Side-chain swaps in a minibinder against a flavodoxin-like protein

The target, a flavodoxin-like fold domain-containing protein from Actinomycetaceae (possibly one domain of it): MTTKNTSKKTGERTLIVYAHPYDGSFNHAVLEAATSALDKANRPYNVIDLYADGFDPRYTAEELALFSEGGTLDPLVSHYQKLIEGASRIIFICPIWWSDVPAIVKGFVDKVMKQTWAYHATASGVKGHLTHIQQVLVLTTSTSPTWYLRRFCGNYVGSVFLGAAIKQLGMRGRSWVNFGTVGKASRGQHKKHLKRVARLVAK

The starting minibinder, 82 residues long: NFLKEFESEEDVFYSMEEMTQFLRNTLATTKNPEVRAASREMLRYLADGDFRSALEVMGRNRDKYKEPIQDYFYKGSSIAAQ

Computed backbone of the complex, before any changes:
Amino acid sequence: MTTKNTSKKTGERTLIVYAHPYDGSFNHAVLEAATSALDKANRPYNVIDLYADGFDPRYTAEELALFSEGGTLDPLVSHYQKLIEGASRIIFICPIWWSDVPAIVKGFVDKVMKQTWAYHATASGVKGHLTHIQQVLVLTTSTSPTWYLRRFCGNYVGSVFLGAAIKQLGMRGRSWVNFGTVGKASRGQHKKHLKRVARLVAK
Amino acid sequence: NFLKEFESEEDVFYSMEEMTQFLRNTLATTKNPEVRAASREMLRYLADGDFRSALEVMGRNRDKYKEPIQDYFYKGSSIAAQ
Repeated sequence: MTTKNTSKKTGERTLIVYAHPYDGSFNHAVLEAATSALDKANRPYNVIDLYADGFDPRYTAEELALFSEGGTLDPLVSHYQKLIEGASRIIFICPIWWSDVPAIVKGFVDKVMKQTWAYHATASGVKGHLTHIQQVLVLTTSTSPTWYLRRFCGNYVGSVFLGAAIKQLGMRGRSWVNFGTVGKASRGQHKKHLKRVARLVAK
Repeated sequence: NFLKEFESEEDVFYSMEEMTQFLRNTLATTKNPEVRAASREMLRYLADGDFRSALEVMGRNRDKYKEPIQDYFYKGSSIAAQ
């Protein structure tokens, strides 16, 4: 049964999920460029700052016991779920650590995407419920060059994070833009990337 | 058309620039003749816009490039740069 999507009007909101522990990082500059672009475009958004919130990526046995019913003892999980319900797209901003997203981002997916709330089991796998998320954009930075991560390091963000996990939740419009070689990048290359971020976000 | 693992022609173009700069530095610094030959071959493909062929050459020589990659990309990197 197809339900009317009345959340289109309330769900035309961008949710940024940001994960870096240091304000002076280039990832913080990416966040600033993204929020500035949304402000200039007069587009509503919310920011989840996982490190600043003190988000705990770990399950306890007690939290895990609530997984299949979609329950949680973590008030941040409840809060993040409400923000996802009100969003039409999600933008992740984080570094690449060990060819993948940081542990705190993986834990965001682990704990927030509860069974019943985010998906349900079927005879052949899972059916995602978060189909109102029409775009998922992952903005990362890396010491490795992008071609090395994609071709020779398993393409974890593209193939696994987006291509399996996010896809199974029913989220659509998935893409990954990485700023590689951060240790060798010039100020001009940094500025060029921030302009690219602004363009991608303001679409 | 572009390589499927890249999001756009802009991503391909940027990646080709990254690889070109890396390979030019590798030619300036390595004494290994196999690495020099493979680097010249990849630079010829990159000059022709043939990123797919350059990536194939890198794949065949991947083990020989572990040290050059570590030296060029990872030395001197800082958490603040990310």

The site centres on a helical stretch of the target with aromatic Trp147, Tyr148 and Phe152 beside basic Arg150 and Arg151. Another target helix supplies Lys192, Arg196 and Arg199, and the site also takes in the Trp176 strand and the Tyr22 loop. The binder meets it with helices 1 and 3 and both terminal loops. All structures and binding outcomes here are computed, not measured. Each mutant is made from and compared with the current lead, initially the starting design.

1. Problem: A80G changes binder Ala80, a loop residue that grazes target Tyr22 and Ser25. True or false: the mutant is predicted to bind less tightly than the current lead. Solution: True, far less tightly. No reliable pose emerges. Such light contacts hardly explain the loss, though glycine may make the loop too flexible.

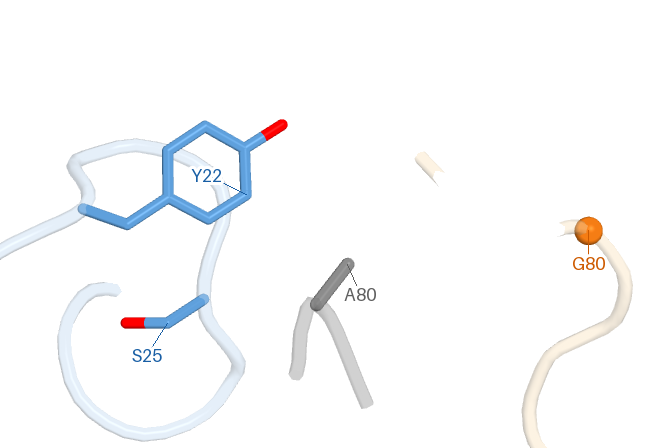
A80G on the earlier pose near target Tyr22 and Ser25, with the old side chain gray, the new residue orange and the target's residues blue. The close-ups each come from a single predicted structure, whose polar contacts are dashed; a bond that most other predictions lack is treated as absent in the text.

2. Problem: Binder Asp11, in helix 1, forms a salt bridge with target Arg196. Does D11Q make the binder stick better in the model? Solution: No, predicted binding is much worse. The mutant cannot be placed with confidence. Glutamine is neutral, so the lost charge pairing is the likely cause.

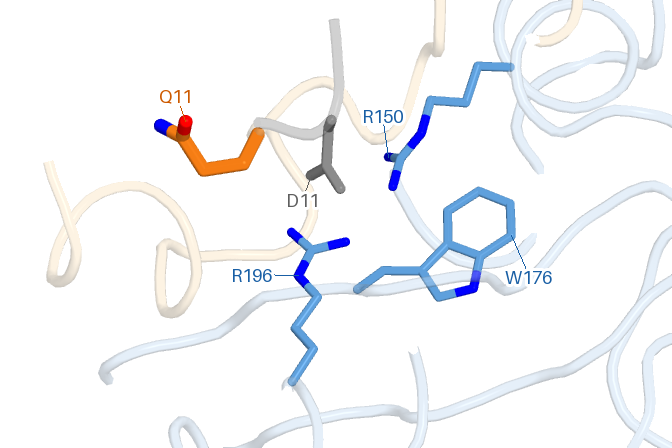
D11Q on the earlier pose, with target Arg150, Trp176 and Arg196.

3. Problem: Binder Met58, in helix 3, rests against target Trp147 and Phe152. For M58F, give the direction of any predicted change in binding. Solution: Steeply downward. The pose becomes uncertain. In this version of the binder, a rigid ring may not fit where flexible methionine does.

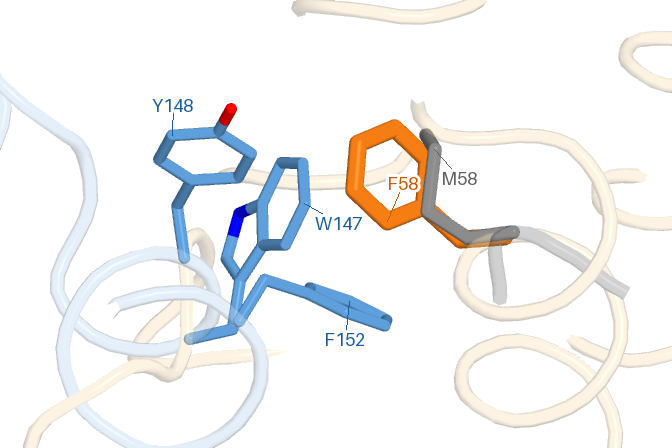
M58F on the earlier pose, with target Trp147, Tyr148 and Phe152.

4. Problem: Binder Gln21, in helix 1, only brushes target Gln189. Does predicted binding survive Q21R intact? Solution: No, it weakens greatly. There is no dependable pose to inspect, but an added positive charge may be unwelcome near the target's basic helix.

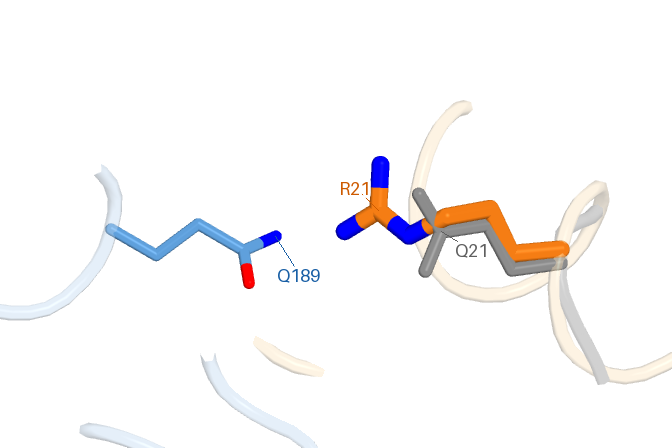
Q21R on the earlier pose, with target Gln189.

5. Problem: In the binder's opening loop, Glu5 lies against target Arg150 and hydrogen-bonds to it through its own backbone, while Phe6 touches target Trp147 and Arg150. Binder Met58 meets target Trp147 and Phe152. After E5P+F6G+M58F, does predicted binding go down? Solution: Yes, a long way. No convincing pose is found. M58F alone is similarly damaging, so this says little about the loop swaps.

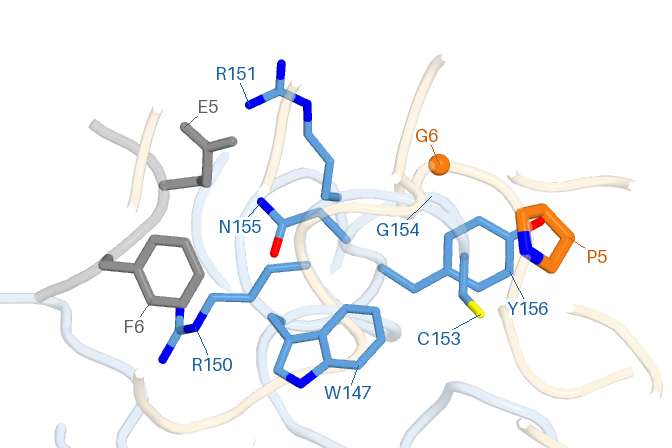
E5P+F6G on the earlier pose, near target Trp147, Arg150, Arg151 and Asn155.

6. Problem: Binder Tyr72, in helix 3, leans on target Lys184. Should Y72W go into an affinity-maturation round? Solution: No, it is predicted to undermine binding severely. The model settles on no clear pose, perhaps because the larger indole ring fits poorly beside that lysine.

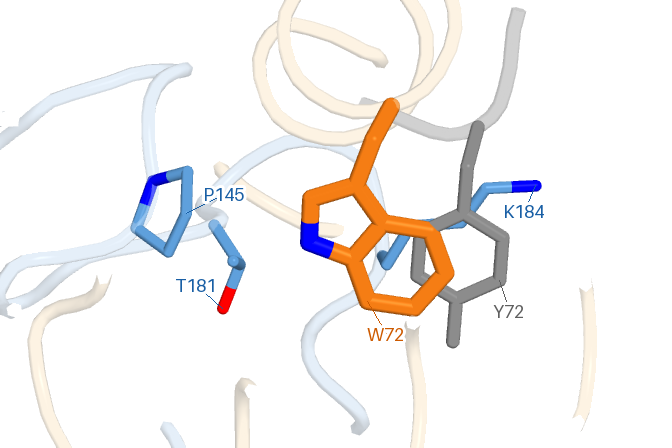
Y72W on the earlier pose, with target Pro145, Thr181 and Lys184.

7. Problem: The binder's last residue, Gln82, makes backbone hydrogen bonds to target Phe26 and Asn27 and touches target Pro95 and Val182. True or false: Q82V loosens predicted binding. Solution: False; it is roughly equal, and the current lead stays. Val82 trades those contacts for a backbone hydrogen bond to target His20, suggesting that the tail can settle in more than one way.

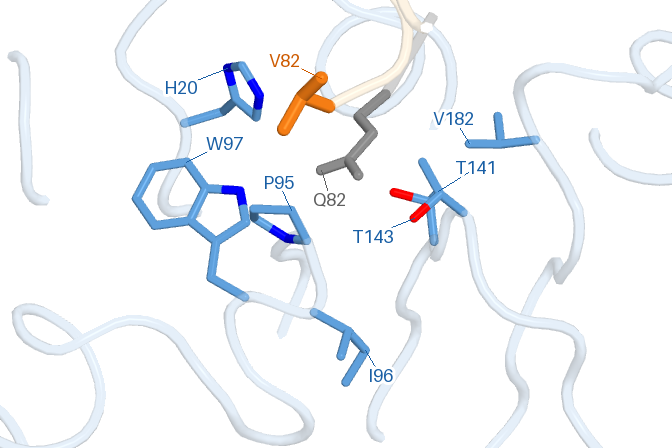
Q82V near target His20, Pro95, Trp97 and Val182.

8. Problem: Binder Met19 sits against target Trp147, binder Tyr72 against target Lys184, and binder Ile79 just reaches target His20. Does M19Y+Y72W+I79S improve the modelled grip? Solution: No, predicted binding is worse. The pose is unreliable. Y72W is a suspect, although the drop is milder than with that swap alone, and the effects of the other two cannot be separated.

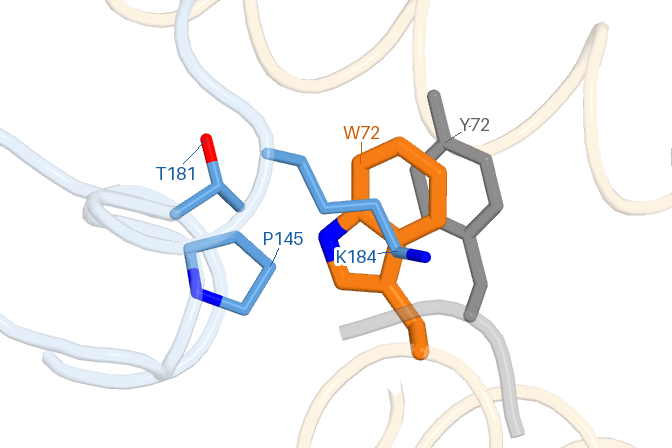
Y72W with target Pro145, Thr181 and Lys184.

9. Problem: Binder Tyr74, in helix 3, touches target Thr143 and hydrogen-bonds to target Ser144. Which way, if any, does Y74M move predicted binding? Solution: Neither way to speak of, so the swap is not kept. Met74 only skims those residues, while binder Asp11 gains a salt bridge to target Arg150 and binder Tyr14 meets target Lys192 and Arg196. These gains may offset the lost hydrogen bond.

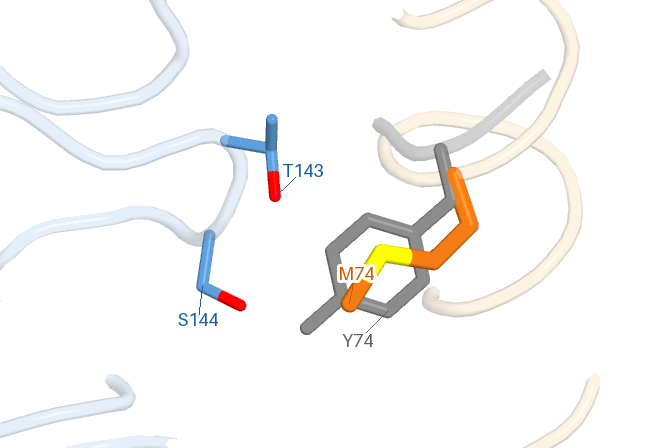
Y74M with target Thr143 and Ser144.

10. Problem: Binder Glu5 and Phe6 both contact target Arg150, with Phe6 also on target Trp147, and binder Ala80 grazes target Tyr22 and Ser25. Does predicted binding survive E5P+F6G+A80L intact? Solution: Yes, and it improves greatly, making this the current lead. Pro5 touches target Ser159 and makes a backbone hydrogen bond to target Asn155, Gly6 pairs backbone to backbone with target Trp176, and Leu80 rests on target Tyr22. Binder Phe2 and Lys4 now engage target Arg151 and binder Glu7 meets target Arg150, while binder Leu55 leaves target Trp147. Proline and glycine plausibly reshape the opening loop as leucine gives the tail a hydrophobic hold, but no single swap can take the credit.

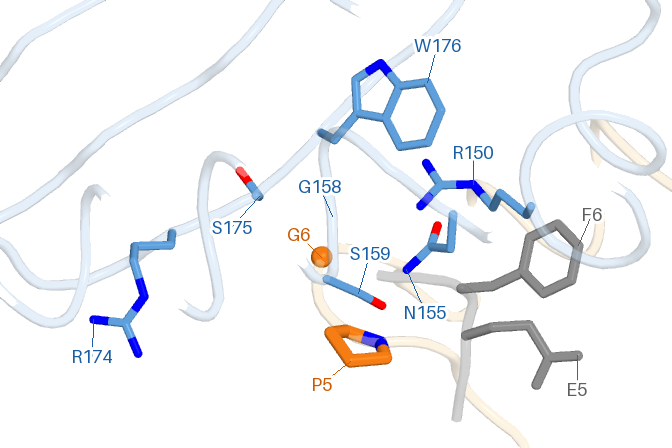
E5P+F6G, with the old binder laid onto the new pose, near target Arg150, Asn155, Ser159 and Trp176.

11. Problem: Binder Glu10, in helix 1, forms salt bridges with target Arg196 and Arg199, and binder Met19 touches target Trp147. Binder Gln82 hydrogen-bonds to target Phe26 and Asn27 and touches target Thr141 and Val182. Does predicted binding fall after E10Y+M19I+Q82T? Solution: Yes, sharply. No trustworthy pose remains. Losing the salt bridges is a likely cause, though the other swaps may contribute.

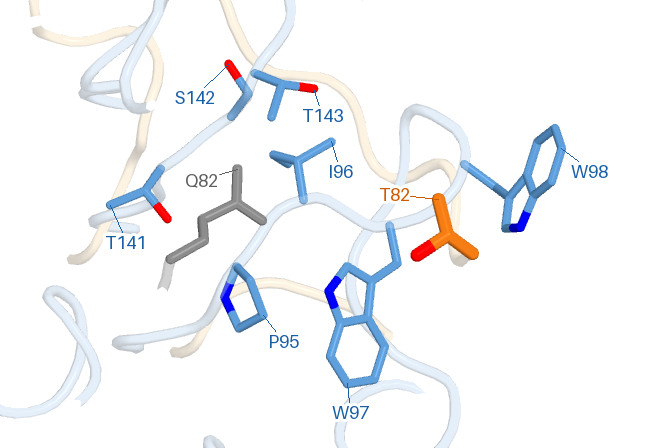
Q82T on the earlier pose, near target Pro95, Trp97 and Thr141.

12. Problem: Binder Phe13, in helix 1, has no steady contact with the target. Does F13Y belong in an affinity-maturation round? Solution: Yes, it is predicted to boost binding, and it joins the current lead. Tyr13 makes no lasting contact either, though binder Glu18 now touches target Trp147 and Thr181. The effect may be indirect; the contacts do not clearly explain it.

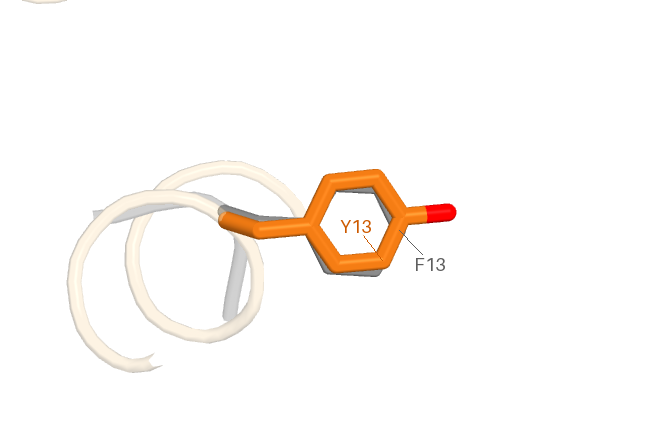
F13Y, with no target residue close enough to draw.

13. Problem: Binder Met58 still lies against target Trp147 and Phe152. For M58F in the current lead, give the direction of any predicted change in binding. Solution: Upward, and the swap is carried forward. Phe58 keeps both partners and adds target Tyr148. Binder Phe73 gains contact with target Trp147 and the backbone of binder Tyr72 hydrogen-bonds to target Lys184, while binder Glu18 loses its newly gained contacts. The same swap does badly in mutant 3, so the intervening changes probably let the ring fit among the target's aromatics.

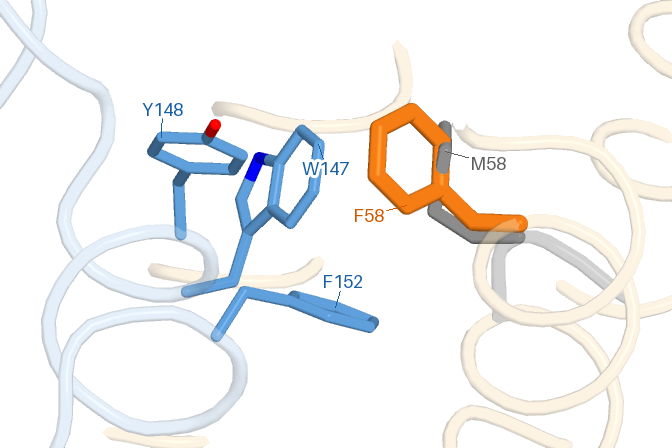
M58F with target Trp147, Tyr148 and Phe152.

14. Problem: Binder Glu7, in the opening loop, forms salt bridges with target Arg150 and Arg151. Does predicted binding come through E7L intact? Solution: No, it weakens. Leu7 scarcely reaches target Arg150. Binder Phe2 and Lys4 lose contacts with target Arg151, and Lys4 also leaves target Asn155, although binder Leu55 regains target Trp147. The negative charge seems to hold the whole loop in place.

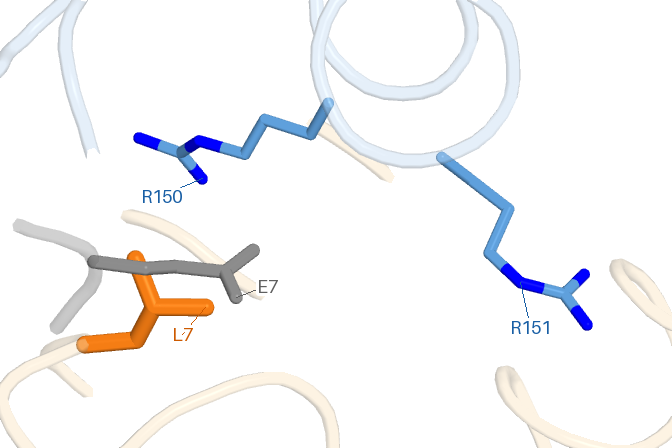
E7L with target Arg150 and Arg151.

15. Problem: Binder Phe58 nestles among target Trp147, Tyr148 and Phe152. After F58L, does predicted binding go down? Solution: Yes, a great deal. Leu58 keeps the other two partners but misses target Tyr148, which also loses its hydrogen bond and packing with binder Arg62. Target Thr181 exchanges binder Tyr72 for Phe73. Hydrophobicity alone appears insufficient: branched leucine may lack the reach of phenylalanine and the adaptability of methionine.

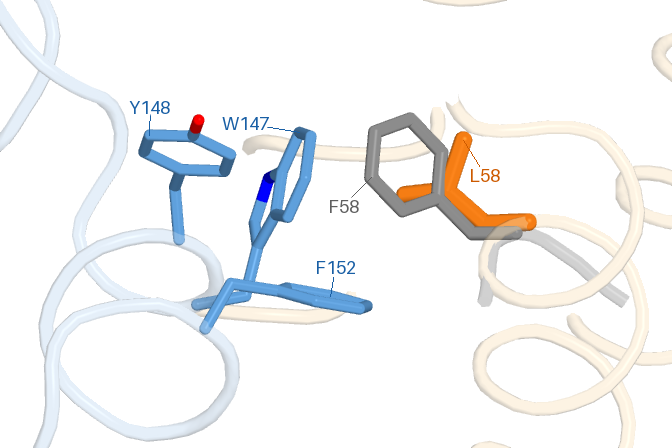
F58L with target Trp147, Tyr148 and Phe152.

16. Problem: Binder Glu18, in helix 1, touches target Pro145 and hydrogen-bonds to target Thr146 and Gly180. Binder Phe73, in helix 3, covers target Ser144, Pro145, Trp147 and Tyr148, and binder Leu80 rests on target Tyr22. Should E18D+F73M+L80Y go forward for affinity maturation? Solution: No, it is expected to undermine binding. Asp18 loses the hydrogen bonds, Met73 touches only target Thr143 and Ser144, and Tyr80 stays on target Tyr22. Binder Arg62 also lets go of target Tyr148. The shorter acid and the missing ring at 73 are both plausible causes, but neither is tested alone.

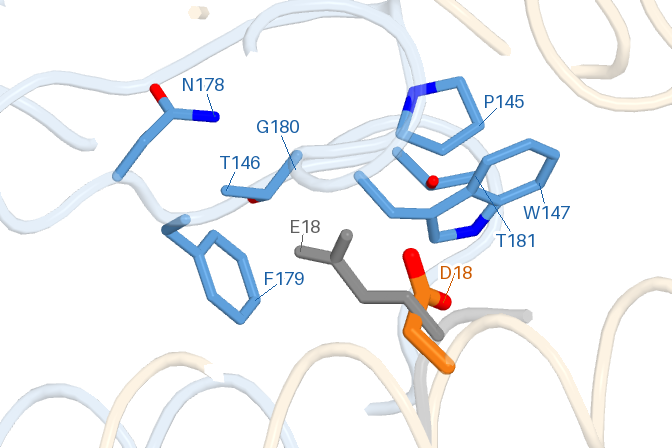
E18D near target Pro145, Thr146, Trp147 and Gly180.

17. Problem: Binder Ser8 grazes target Arg196, binder Gln21 now hydrogen-bonds to target Gln189, and binder Leu55, in helix 3, lies against target Arg151 and Phe152. True or false: S8V+Q21R+L55W is predicted to bind less tightly than the current lead. Solution: True, by a wide margin. Its placement is uncertain. Q21R, damaging alone in the starting design, may be responsible, and bulky Trp55 may add crowding.

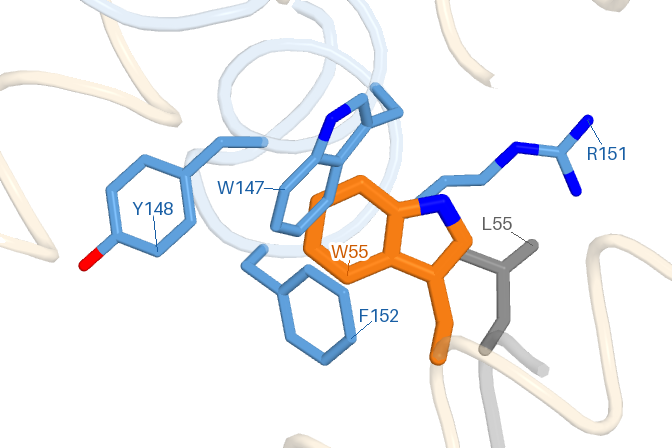
L55W on the earlier pose, with target Trp147, Tyr148, Arg151 and Phe152.

18. Problem: Binder Pro5 contacts target Asn155 and Ser159, binder Tyr14 lies along target Lys192 and Arg196, and binder Leu80 touches target Tyr22. Does P5Y+Y14Q+L80D make the binder stick better in the model? Solution: No, predicted binding is far worse. All three new residues make only glancing contacts, and binder Phe2 and Lys4 lose holds on target Arg151. Gains elsewhere, including a hydrogen bond from binder Ser8 to target Arg196, apparently cannot offset looser packing in three places. The blame cannot be assigned to one swap.

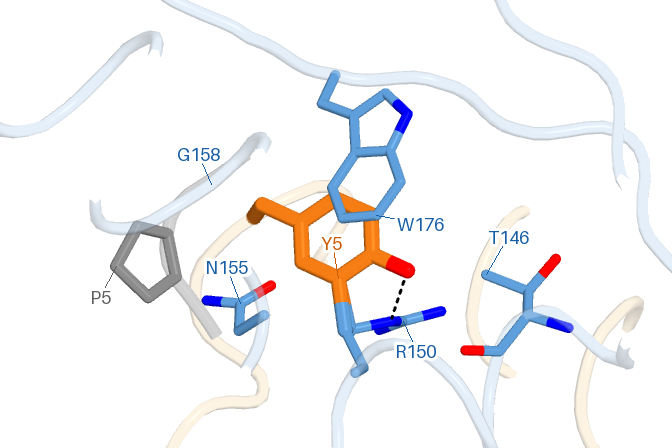
P5Y, with the old binder laid onto the new pose, near target Asn155, Gly158 and Trp176.

The best design overall is mutant 13, which carries E5P+F6G+F13Y+M58F+A80L. It has a confidently modelled interface and is predicted to bind far better than the start.

Its sequence: NFLKPGESEEDVYYSMEEMTQFLRNTLATTKNPEVRAASREMLRYLADGDFRSALEVFGRNRDKYKEPIQDYFYKGSSILAQ

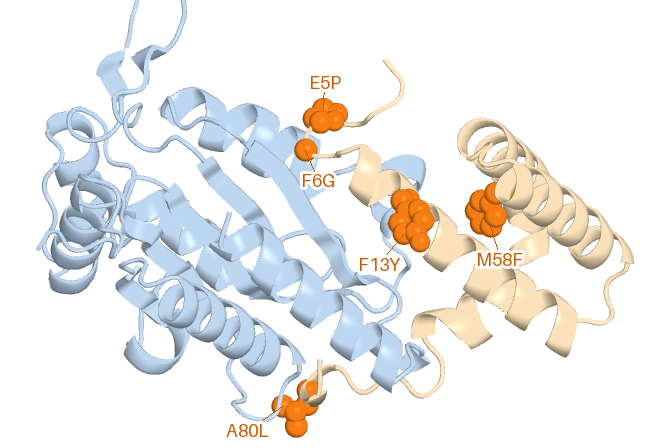
The whole final complex, with the target pale blue, the binder pale orange and the side chains that differ from the start as orange spheres.

The predictions favor a binder that surrounds the target's Trp147, Tyr148 and Phe152 with hydrophobic side chains, here Met19, Phe22, Phe51, Leu55, Phe58, Ile69 and Phe73. Phenylalanine is the best residue tried at binder position 58, but only once the other retained swaps are present. Around this core, they favor acids at binder positions 7, 10 and 11 to pair with target Arg150, Arg151, Arg196 and Arg199.

On the evidence of combined swaps, they also favor binder Pro5 and Gly6 for backbone contacts, Tyr14 along the basic helix, Glu18 for its reach to target Thr146 and Gly180, and Leu80 against target Tyr22. Binder Tyr13 helps for unclear reasons, while positions 74 and 82 each tolerate the one swap tried there alone. The predictions argue against removing the binder's interface acids, and against arginine at 21, leucine at 58, tryptophan at 72 and glycine at 80.